# Design review: a minibinder against a Paenibacillus ImmA/IrrE family metallo-endopeptidase

The binder covers an exposed strand edge near the target's C-terminus, together with the loops and helix surfaces beside it. This patch offers backbone groups for hydrogen bonding and a mix of nonpolar and polar side chains. The target is an ImmA/IrrE family metallo-endopeptidase from an unclassified Paenibacillus, and the sequence may represent one domain of it.

Target sequence: MVYDLLLQKAHLLLIEVIERPLVGKLKGIYADRVICIDSRLETKTEKACTLVEEIGHHETSAGDILDQNTVEKRKQEKRAKNWGYEELVPLSAFLLGHEAGVRNIYEFAELIGVTDDFLINAIDHYWEVYGPCTVYKPGNDEYIIYFDPVAVIKIFK

The 64-residue minibinder starts with its second strand paired along that edge, while the following loop and its first helix lie against the neighbouring surface.

Starting binder: MERTFRLRIPVDGEVLEIEVTTFELDDDAALEFIKEVAYKLAEELFEEIIEENGGDVELFIERR

Here is the predicted structure of the unmutated complex.
């Protein structure tokens, strides 16, 4: 399960993860090497997507803790989220979707163990980074990955 | 129903072979996208041959 792997990663990073009901719409919070995941989340998949973002806050936080205005807070949140997208949806994940012959985004999300929304946001992130497509060459293979529409092209030598 | 299409593009006595999976498009839109990709790849890789054939490339498309 993706969630269990992320718990193991948090443990190796010396991060304590607890599950408690949180208030309002809050799904997770990170502070000082402690992550709290909202126990009201219905699935381990939702918890995994939340946990990876909170680990992202740990991984992407600046060394100094500073008062942040609204713009700086949004940039930090975006960095943490982007880290999580690349962690759970690396470019190699698209190759897994291609090899499995997934028929749509929902099957793709199920295959890699993320929520539909998380996957859509990860794809949007890659579009911002690379534009409409990028070349990906693992080993001796060559692929072109498209982000809008989402497609994978394997090129045979 | 499988959504992976295998294309063979015969160019200059050789065959460019690709496999395409689309994750968002229905079958008709996927086929149109795949034809556009195949033409673009053939053009970029074999532009001289495309010009000699009057801008057409024979495509063999099969669902995997």
């Amino acid at each position: 399960m993706v969630y269990d792997l992320l718990l193991q990663k948090a443990h190796l990073l010396l991060i304590e993860v607890i599950e408690r009901p949180l208030v309002g719409k809050l799904k997770g919070i990170y502070a000082d090497r402690v992550i709290c995941i909202d126990s009201r989340l219905e699935t381990k998949t939702e918890k995994a997507c939340t946990l990876v973002e909170e680990i992202g806050h740990h991984e992407t936080s600046a060394g100094d803790i500073l008062d942040q205005n609204t713009v700086e807070k949004r940039k930090q949140e975006k960095r943490a989220k982007n880290w999580g997208y690349e962690e759970l949806v690396p470019l190699s994940a698209f190759l897994l979707g291609h090899e499995a012959g997934v028929r749509n985004i929902y099957e793709f999300a199920e295959l890699i163990g993320v929520t539909d929304d998380f996957l859509i946001n990860a794809i949007d992130h890659y579009w911002e980074v690379y534009g409409p497509c990028t070349v990906y060459k693992p080993g001796n293979d060559e692929y072109i990955i498209y982000f809008d529409p989402v497609a994978v092209i394997k090129i045979f030598k | 129903m499988e959504r992976t299409f295998r294309l063979r593009i015969p160019v200059d006595g050789e065959v460019l072979e690709i496999e395409v999976t689309t994750f968002e498009l229905d079958d008709d839109a996927a086929l149109e996208f795949i034809k556009e990709v195949a033409y673009k790849l053939a053009e970029e890789l074999f532009e001289e041959i495309i010009e000699e054939n009057g801008g057409d490339v024979e495509l063999f498309i099969e669902r995997r």

Every structure and outcome here comes from computational prediction, and none is measured. Each round makes its swaps on the current lead, the best design so far. Target residues are always identified as such; all others belong to the binder.

## Round 1: R8E+F23N

The predicted effect of R8E+F23N is negative, and the starting design remains the current lead. The variant cannot be placed reliably on the target. R8, in the first strand, has no stable contact to lose, but the loop residue F23 nestles among target G97, V102, F108, V150 and V152. A small polar amide probably suits that nonpolar pocket poorly, although the swaps are not tested separately.

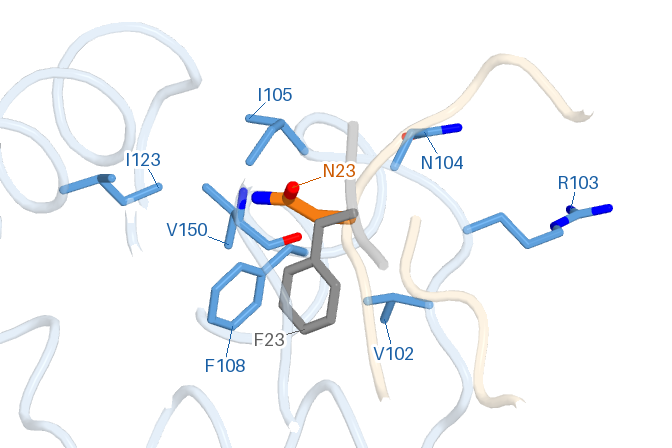
F23N laid onto the earlier pose, with the old side chain gray, the new one orange and target residues, including V102, F108 and V150, blue. Each close-up shows one of several predicted models, with close polar atoms joined by dashes; a bond that most other predictions lack is treated as absent in the text.

## Round 2: E19V+T21F

E19V+T21F has a negative predicted effect, again without a dependable model of the complex. Both positions lie in the second strand, where E19 pairs with the backbone of target K154 and T21 with that of target V152. T21 also hydrogen-bonds to target H98. Phenylalanine lacks the hydroxyl and needs much more room, a plausible cause, though losing the glutamate may matter too.

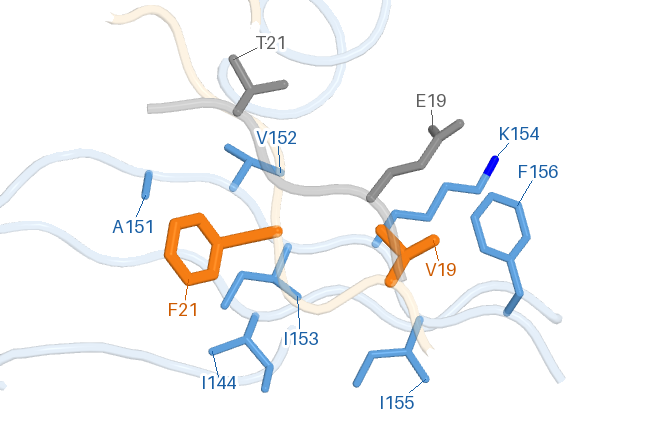
T21F and E19V laid onto the earlier pose, beside target V152, K154 and F156.

## Round 3: L16I+T21E

For L16I+T21E the predicted effect is negative, and the binder's placement is uncertain. L16, in the second strand, only grazes target I155 in the current lead. Both a bulky and a charged replacement for T21 now accompany a setback, suggesting that a small hydroxyl-bearing side chain suits the space by target H98, though neither is tested alone.

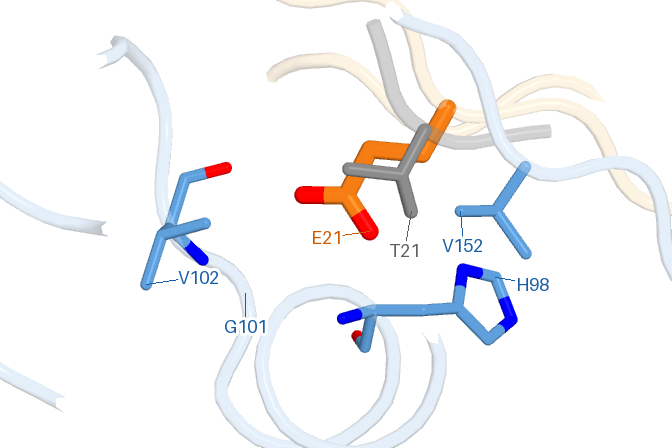
T21E with target H98, G101, V102 and V152.

## Round 4: M1E+V20I

M1E+V20I is neutral in predicted effect and is not carried forward. The N-terminal residue brushes target R103 as either methionine or glutamate. In the second strand, isoleucine rests against target I153 just as valine does, as might be expected of similar branched, nonpolar side chains. E24 loses its hydrogen bond to the backbone of target V150 without an evident net cost.

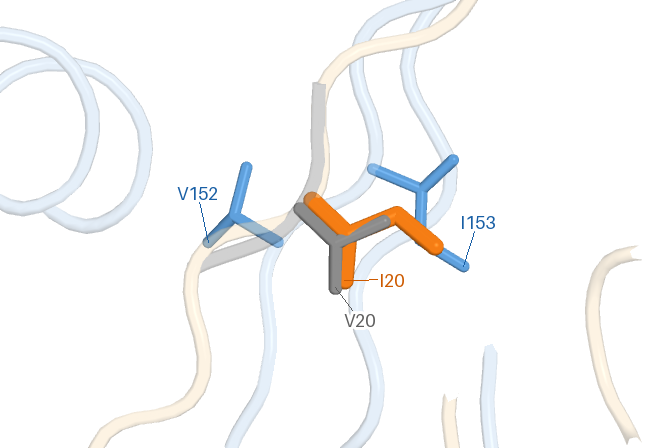
V20I beside target V152 and I153.

## Round 5: T22V+L25D+I34V

The predicted effect of T22V+L25D+I34V is strongly positive, and this variant becomes the current lead. In the second strand, T22 only skims the target, whereas V22, with a methyl in place of the hydroxyl, settles against target A151. In the loop, L25 leans on target P149, but D25 instead hydrogen-bonds to target N104 and pairs with the backbone of target R103. Helix position 34 makes no lasting contact either way.

Nearby, E24 also gains a backbone bond to target R103 and leaves the like-charged target D148. E19 now lies against target H98 and T21 against target G101, while F23's backbone bond and E24's contact with target I105 are lost. The loop appears to reseat on a more polar surface, which could explain the gain, but no single swap can take the credit.

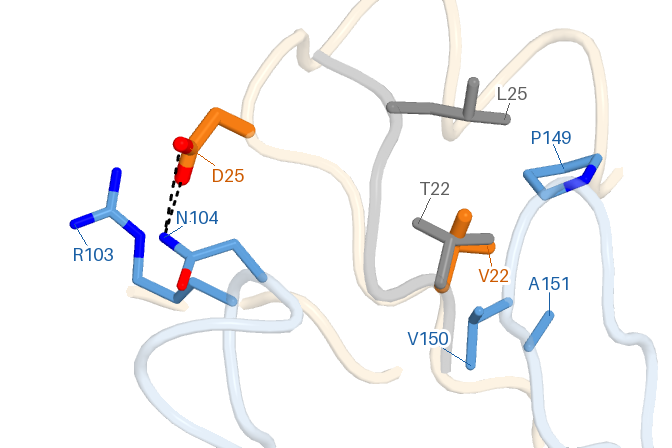
T22V and L25D with target R103, N104, P149 and A151.

## Round 6: E17P+E24K

With E17P+E24K the predicted effect is negative. Position 17, in the second strand, keeps its contact and backbone bond with target F156, and K24 keeps the backbone bond to target R103. The losses fall between them: I18 parts from target I153, and E19 and V22 no longer fit closely against target H98 and target A151, respectively. Proline's constrained backbone may distort the strand, though the lysine could contribute.

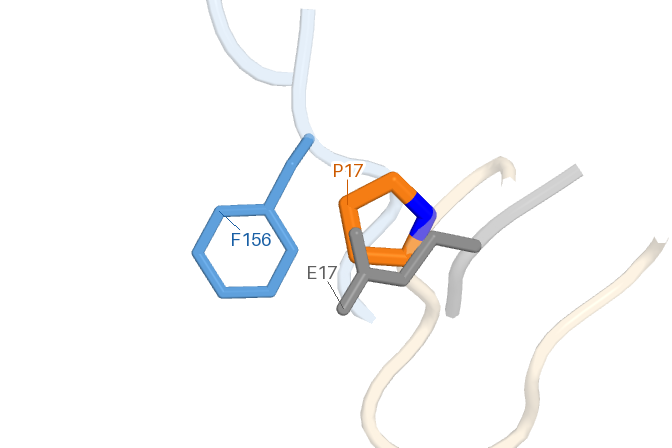
E17P next to target F156.

## Round 7: E2T+R3M+E17P

E2T+R3M+E17P leaves the prediction essentially unchanged, so the current lead stays. In the N-terminal loop, T2 gains a glancing contact with target G101. M3 removes the like-charge pairing between R3 and target R103, but also gives up that contact. P17 stays bonded to target F156, and I18 again loses target I153. A benefit at the N-terminus may be cancelling a cost from proline.

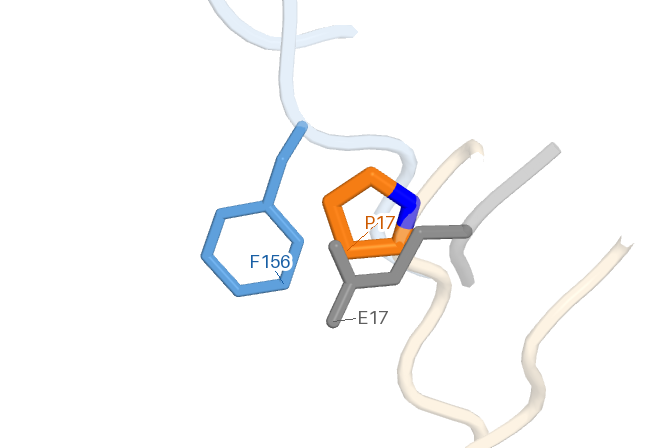
E17P and target F156 in this variant.

## Round 8: E19D+R64I

E19D+R64I has a strongly negative predicted effect. In the current lead, E19 lies against target H98 and hydrogen-bonds to it. D19 keeps the backbone bond to target K154 but loses the histidine, and neighbouring I18 loses target I153 and I155. The C-terminal swap removes only a faint contact with target E99. Since aspartate preserves the charge, its shorter reach is the likelier problem.

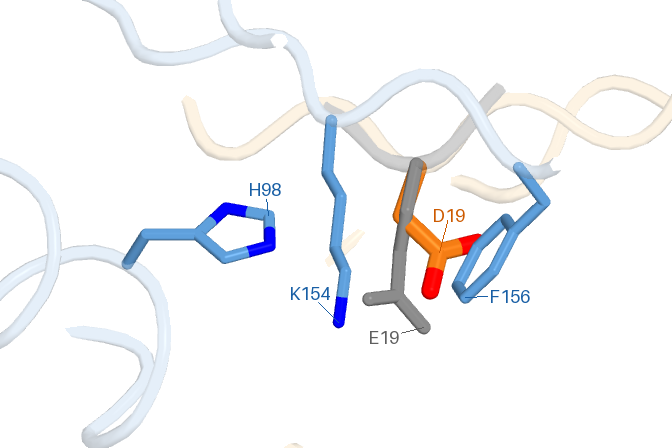
E19D with target H98, K154 and F156.

## Round 9: I18L+F33V

The predicted effect is negative for I18L+F33V. Leucine preserves the strand's contacts with target I153 and I155. On the helix, F33 spans target Y146, P149 and A151, whereas V33 reaches only the proline, and V22 also loses target A151. The smaller side chain probably leaves this nonpolar patch underfilled, although a cost from leucine's different shape cannot be excluded.

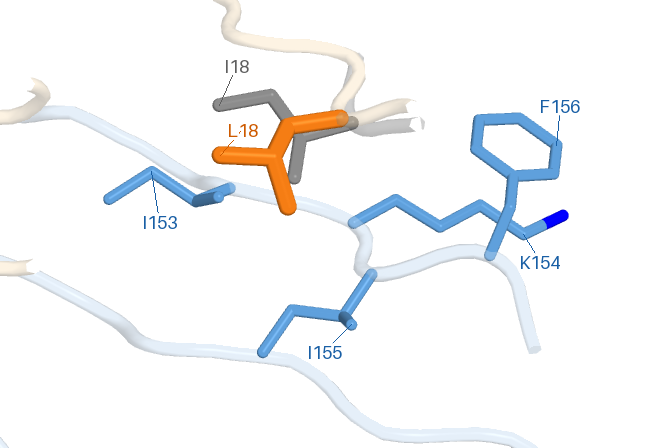
I18L beside target I153, K154, I155 and F156.

## Round 10: F23M+D25P

F23M+D25P comes out about neutral in predicted effect and is not kept. M23 occupies much of the same pocket, losing target G97 and V152 but adding target I105. P25 gives up the bonds to target R103 and N104, E24 loses its backbone bond, and T21 leaves target G101. The contacts do not explain why these losses cost so little, but methionine seems a workable nonpolar substitute in this pairing.

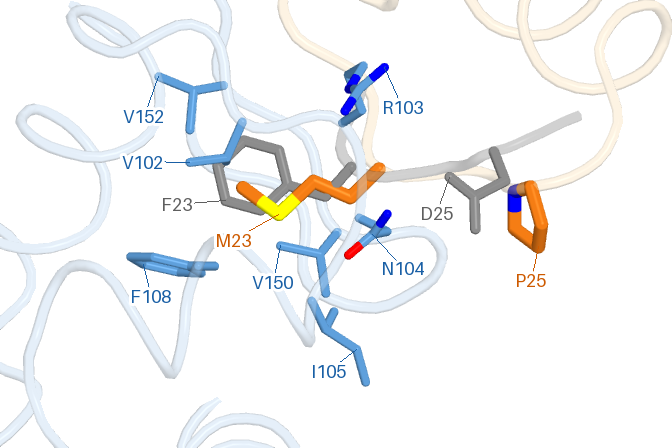
F23M and D25P among target V102, R103, N104, I105 and F108.

## Round 11: E19Q+V22A

E19Q+V22A gives a negative predicted effect. Glutamine matches glutamate's length and still touches target H98 and F156, but the hydrogen bond to the histidine disappears. Alanine trades V22's snug fit against target A151 for marginal contacts. Either the missing carboxylate or the reduced nonpolar bulk could account for the decline.

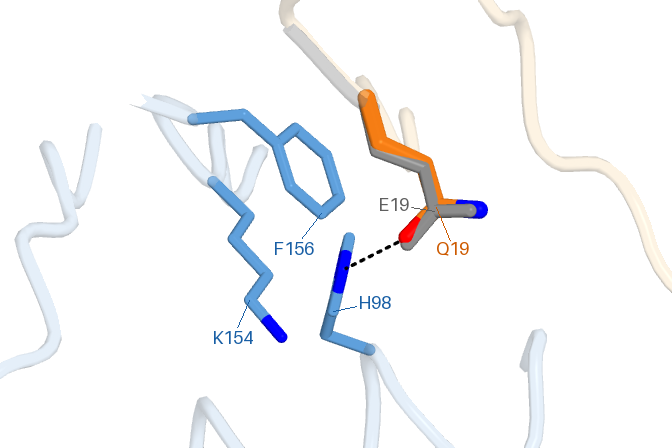
E19Q with target H98, K154 and F156.

## Round 12: E19L+V20N

For E19L+V20N the predicted effect is strongly negative, and no trustworthy bound arrangement emerges. Leucine cannot reproduce E19's side-chain hydrogen bond to target H98, and asparagine puts a polar group where V20 meets target I153. Adjacent strand residues point to opposite faces, so the pair probably mismatches the chemistry on both sides of the sheet.

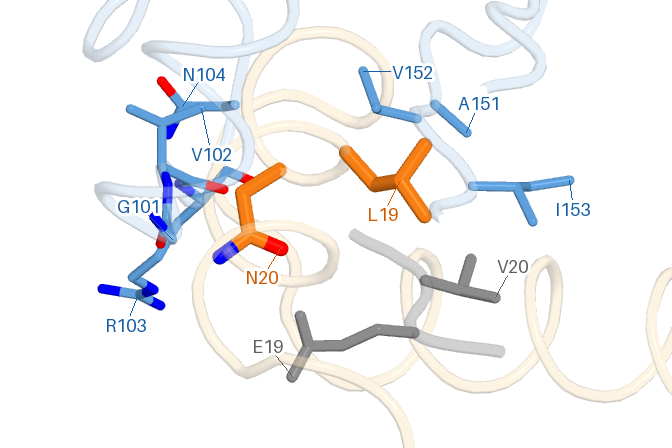
E19L and V20N laid onto the earlier pose, with target residues including A151, V152 and I153.

## Round 13: E24W+D25Y

E24W+D25Y has a large negative predicted effect. Both aromatic rings find a surface, W24 on target P149 and Y25 on target N104. However, the loop's backbone bonds to target R103 vanish, along with the hydrogen bond to target N104 and V22's contact with target A151. Round 10 tolerates losing the same hydrogen bonds, so the added bulk may be doing further harm here.

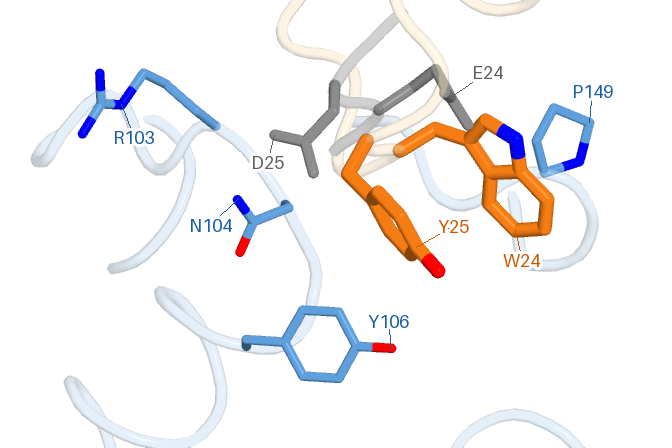
D25Y and E24W with target R103, N104, Y106 and P149.

## Round 14: E17Q+I18Q+V37L

The predicted effect of E17Q+I18Q+V37L is negative. Q17 retains the interactions with target F156. Q18 still lies against target I153 and I155, but a polar amide is probably a poorer partner for those isoleucines. On the helix, V37 touches target Y146 and I153, while L37 keeps only the latter, and T21 also slips from target G101. The cause cannot be assigned to one swap.

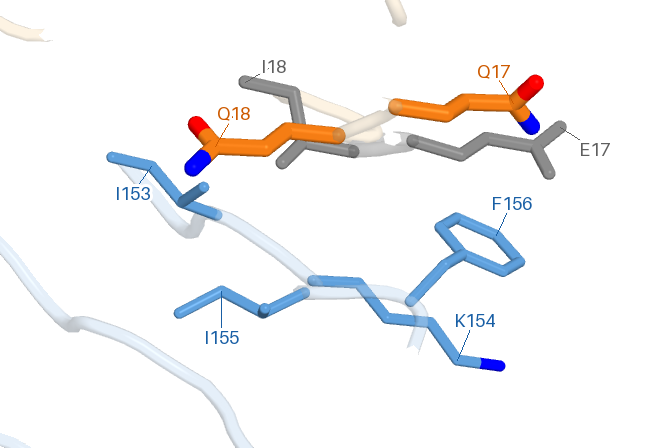
I18Q and E17Q beside target I153, I155 and F156.

## Round 15: P10V+V37Q

P10V+V37Q has a positive predicted effect and becomes the current lead. Q37 keeps valine's contacts with target Y146 and I153 and adds a hydrogen bond to the tyrosine. L41, a helical turn further on, now meets target I153 as well. Glutamine plausibly suits this spot because its methylenes can cover nonpolar surface while its amide reaches the tyrosine hydroxyl. Position 10 makes no stable target contact before or after, but replacing proline with valine could help by steadying the first strand.

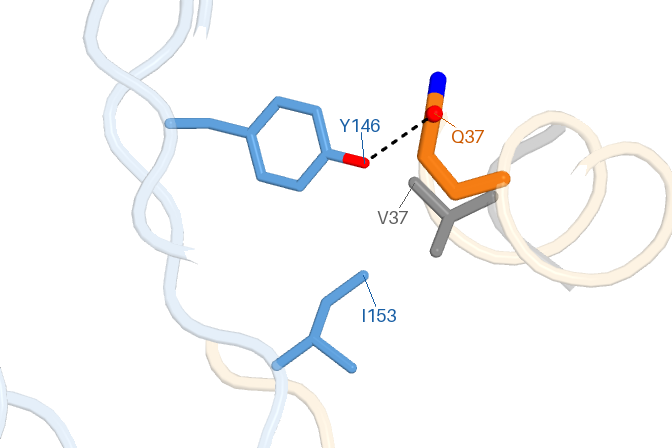
V37Q with target Y146 and I153.

## Round 16: E2T+R3M

With E2T+R3M the predicted effect is positive, and both swaps join the current lead. T2 rests on target G101, where E2 has no consistent contact. M3 lies along target R103 as R3 does, but without the like charge, which probably relieves repulsion. F23 gains target A151 as V22 loses it, and T21 leaves target G101. The result fits the idea that proline masks a benefit in round 7, though the background design also differs.

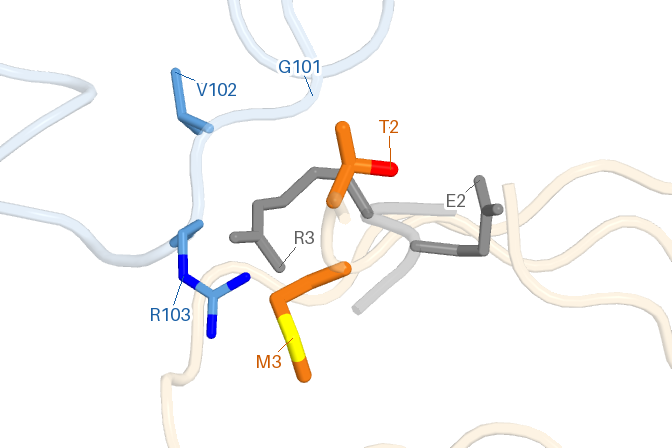
R3M and E2T with target G101, V102 and R103.

## Round 17: E24K+A29K

E24K+A29K makes no appreciable difference to the prediction and is left out. K24 keeps the backbone bond to target R103 despite the charge reversal, and helix position 29 stays off the interface. T21 loses its bond to the backbone of target H98, and D25 fits less closely against target N104. Position 24 seems to work mainly through its backbone, which points further toward proline as the liability in round 6.

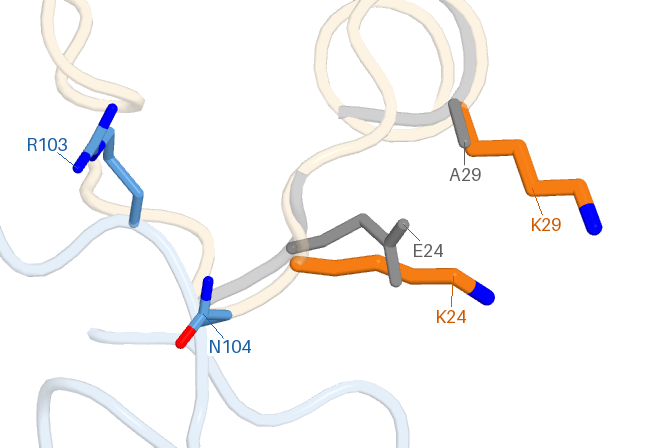
E24K and A29K with target R103 and N104.

## Round 18: E19L+F23Q

The predicted effect of E19L+F23Q is strongly negative, and the complex can no longer be modelled with confidence. Leucine removes the carboxylate that bonds to target H98, while glutamine brings a polar group to the position facing target V102, F108 and V150. Both changes echo earlier setbacks, in rounds 12 and 1, and either or both may be responsible.

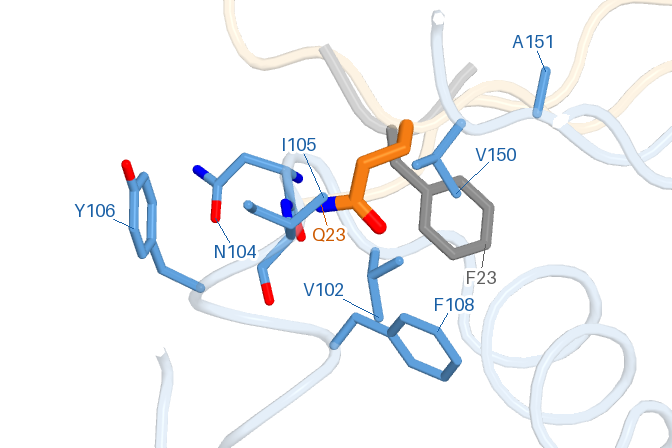
F23Q laid onto the earlier pose, among target V102, I105, F108 and V150.

## Round 19: E17S+E19N

E17S+E19N has a large negative predicted effect, and the current lead stands. Both residues keep their backbone bonds and their contact with target F156, but N19 no longer reaches target H98. R6 loses target F156 and D25 loosens against target N104, although T21 regains target G101. As with aspartate in round 8, a shorter side chain at position 19 is the likely cause.

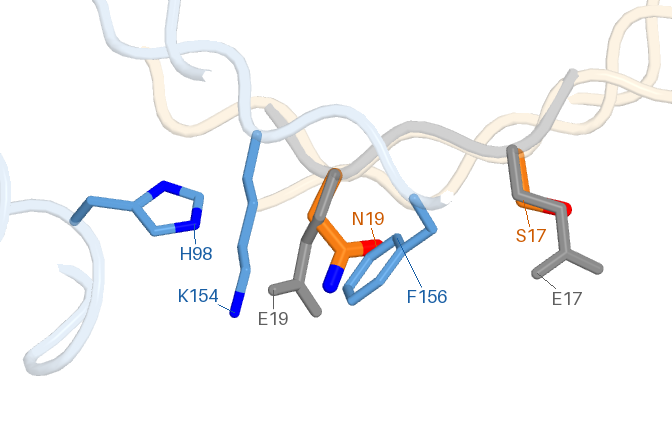
E19N and E17S with target H98, K154 and F156.

## The final design

The best design overall is the lead from round 16, which carries T22V+L25D+I34V, P10V+V37Q and E2T+R3M. Its predicted binding is far better than that of the start, and its interface is modelled with confidence.

Final binder: MTMTFRLRIVVDGEVLEIEVTVFEDDDDAALEFVKEQAYKLAEELFEEIIEENGGDVELFIERR

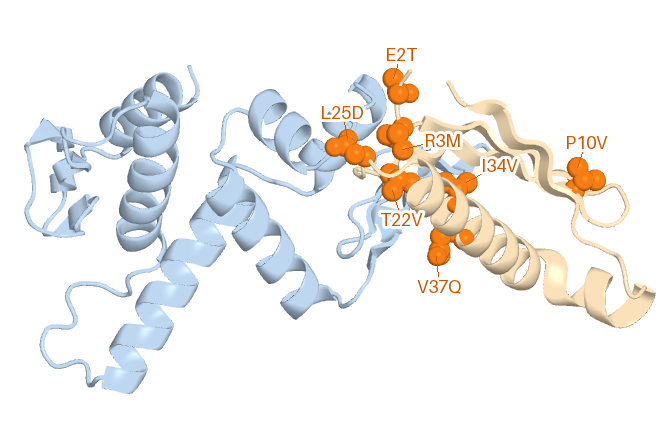
The whole final complex, with the target pale blue, the binder pale orange and side chains that differ from the start as orange spheres.

## What this target wants from a binder

The predictions favor a binder whose backbone pairs with target F156, K154, V152 and V150 through positions 17, 19, 21 and 23, then with target R103 through positions 24 and 25. On one face, they favor glutamate at 19 and threonine at 21 for hydrogen bonds to target H98, and a large nonpolar residue at 23, phenylalanine or possibly methionine, in the pocket by target V102 and F108. On the other, they favor branched nonpolar residues at 18, 20 and 22, along target I155, I153 and A151.

Around that core, the preferred designs have aspartate at 25 for target N104, phenylalanine at 33 and glutamine at 37 for target Y146, and uncharged residues at 2 and 3 near target G101 and R103. Because every swap is made alongside others, these preferences are inferences.

The predictions favor avoiding polar amides at 18, 20 and 23, any shortening or loss of the acid at 19, bulky or charged residues at 21, smaller side chains at 22 and 33, paired aromatics at 24 and 25, and probably proline at 17.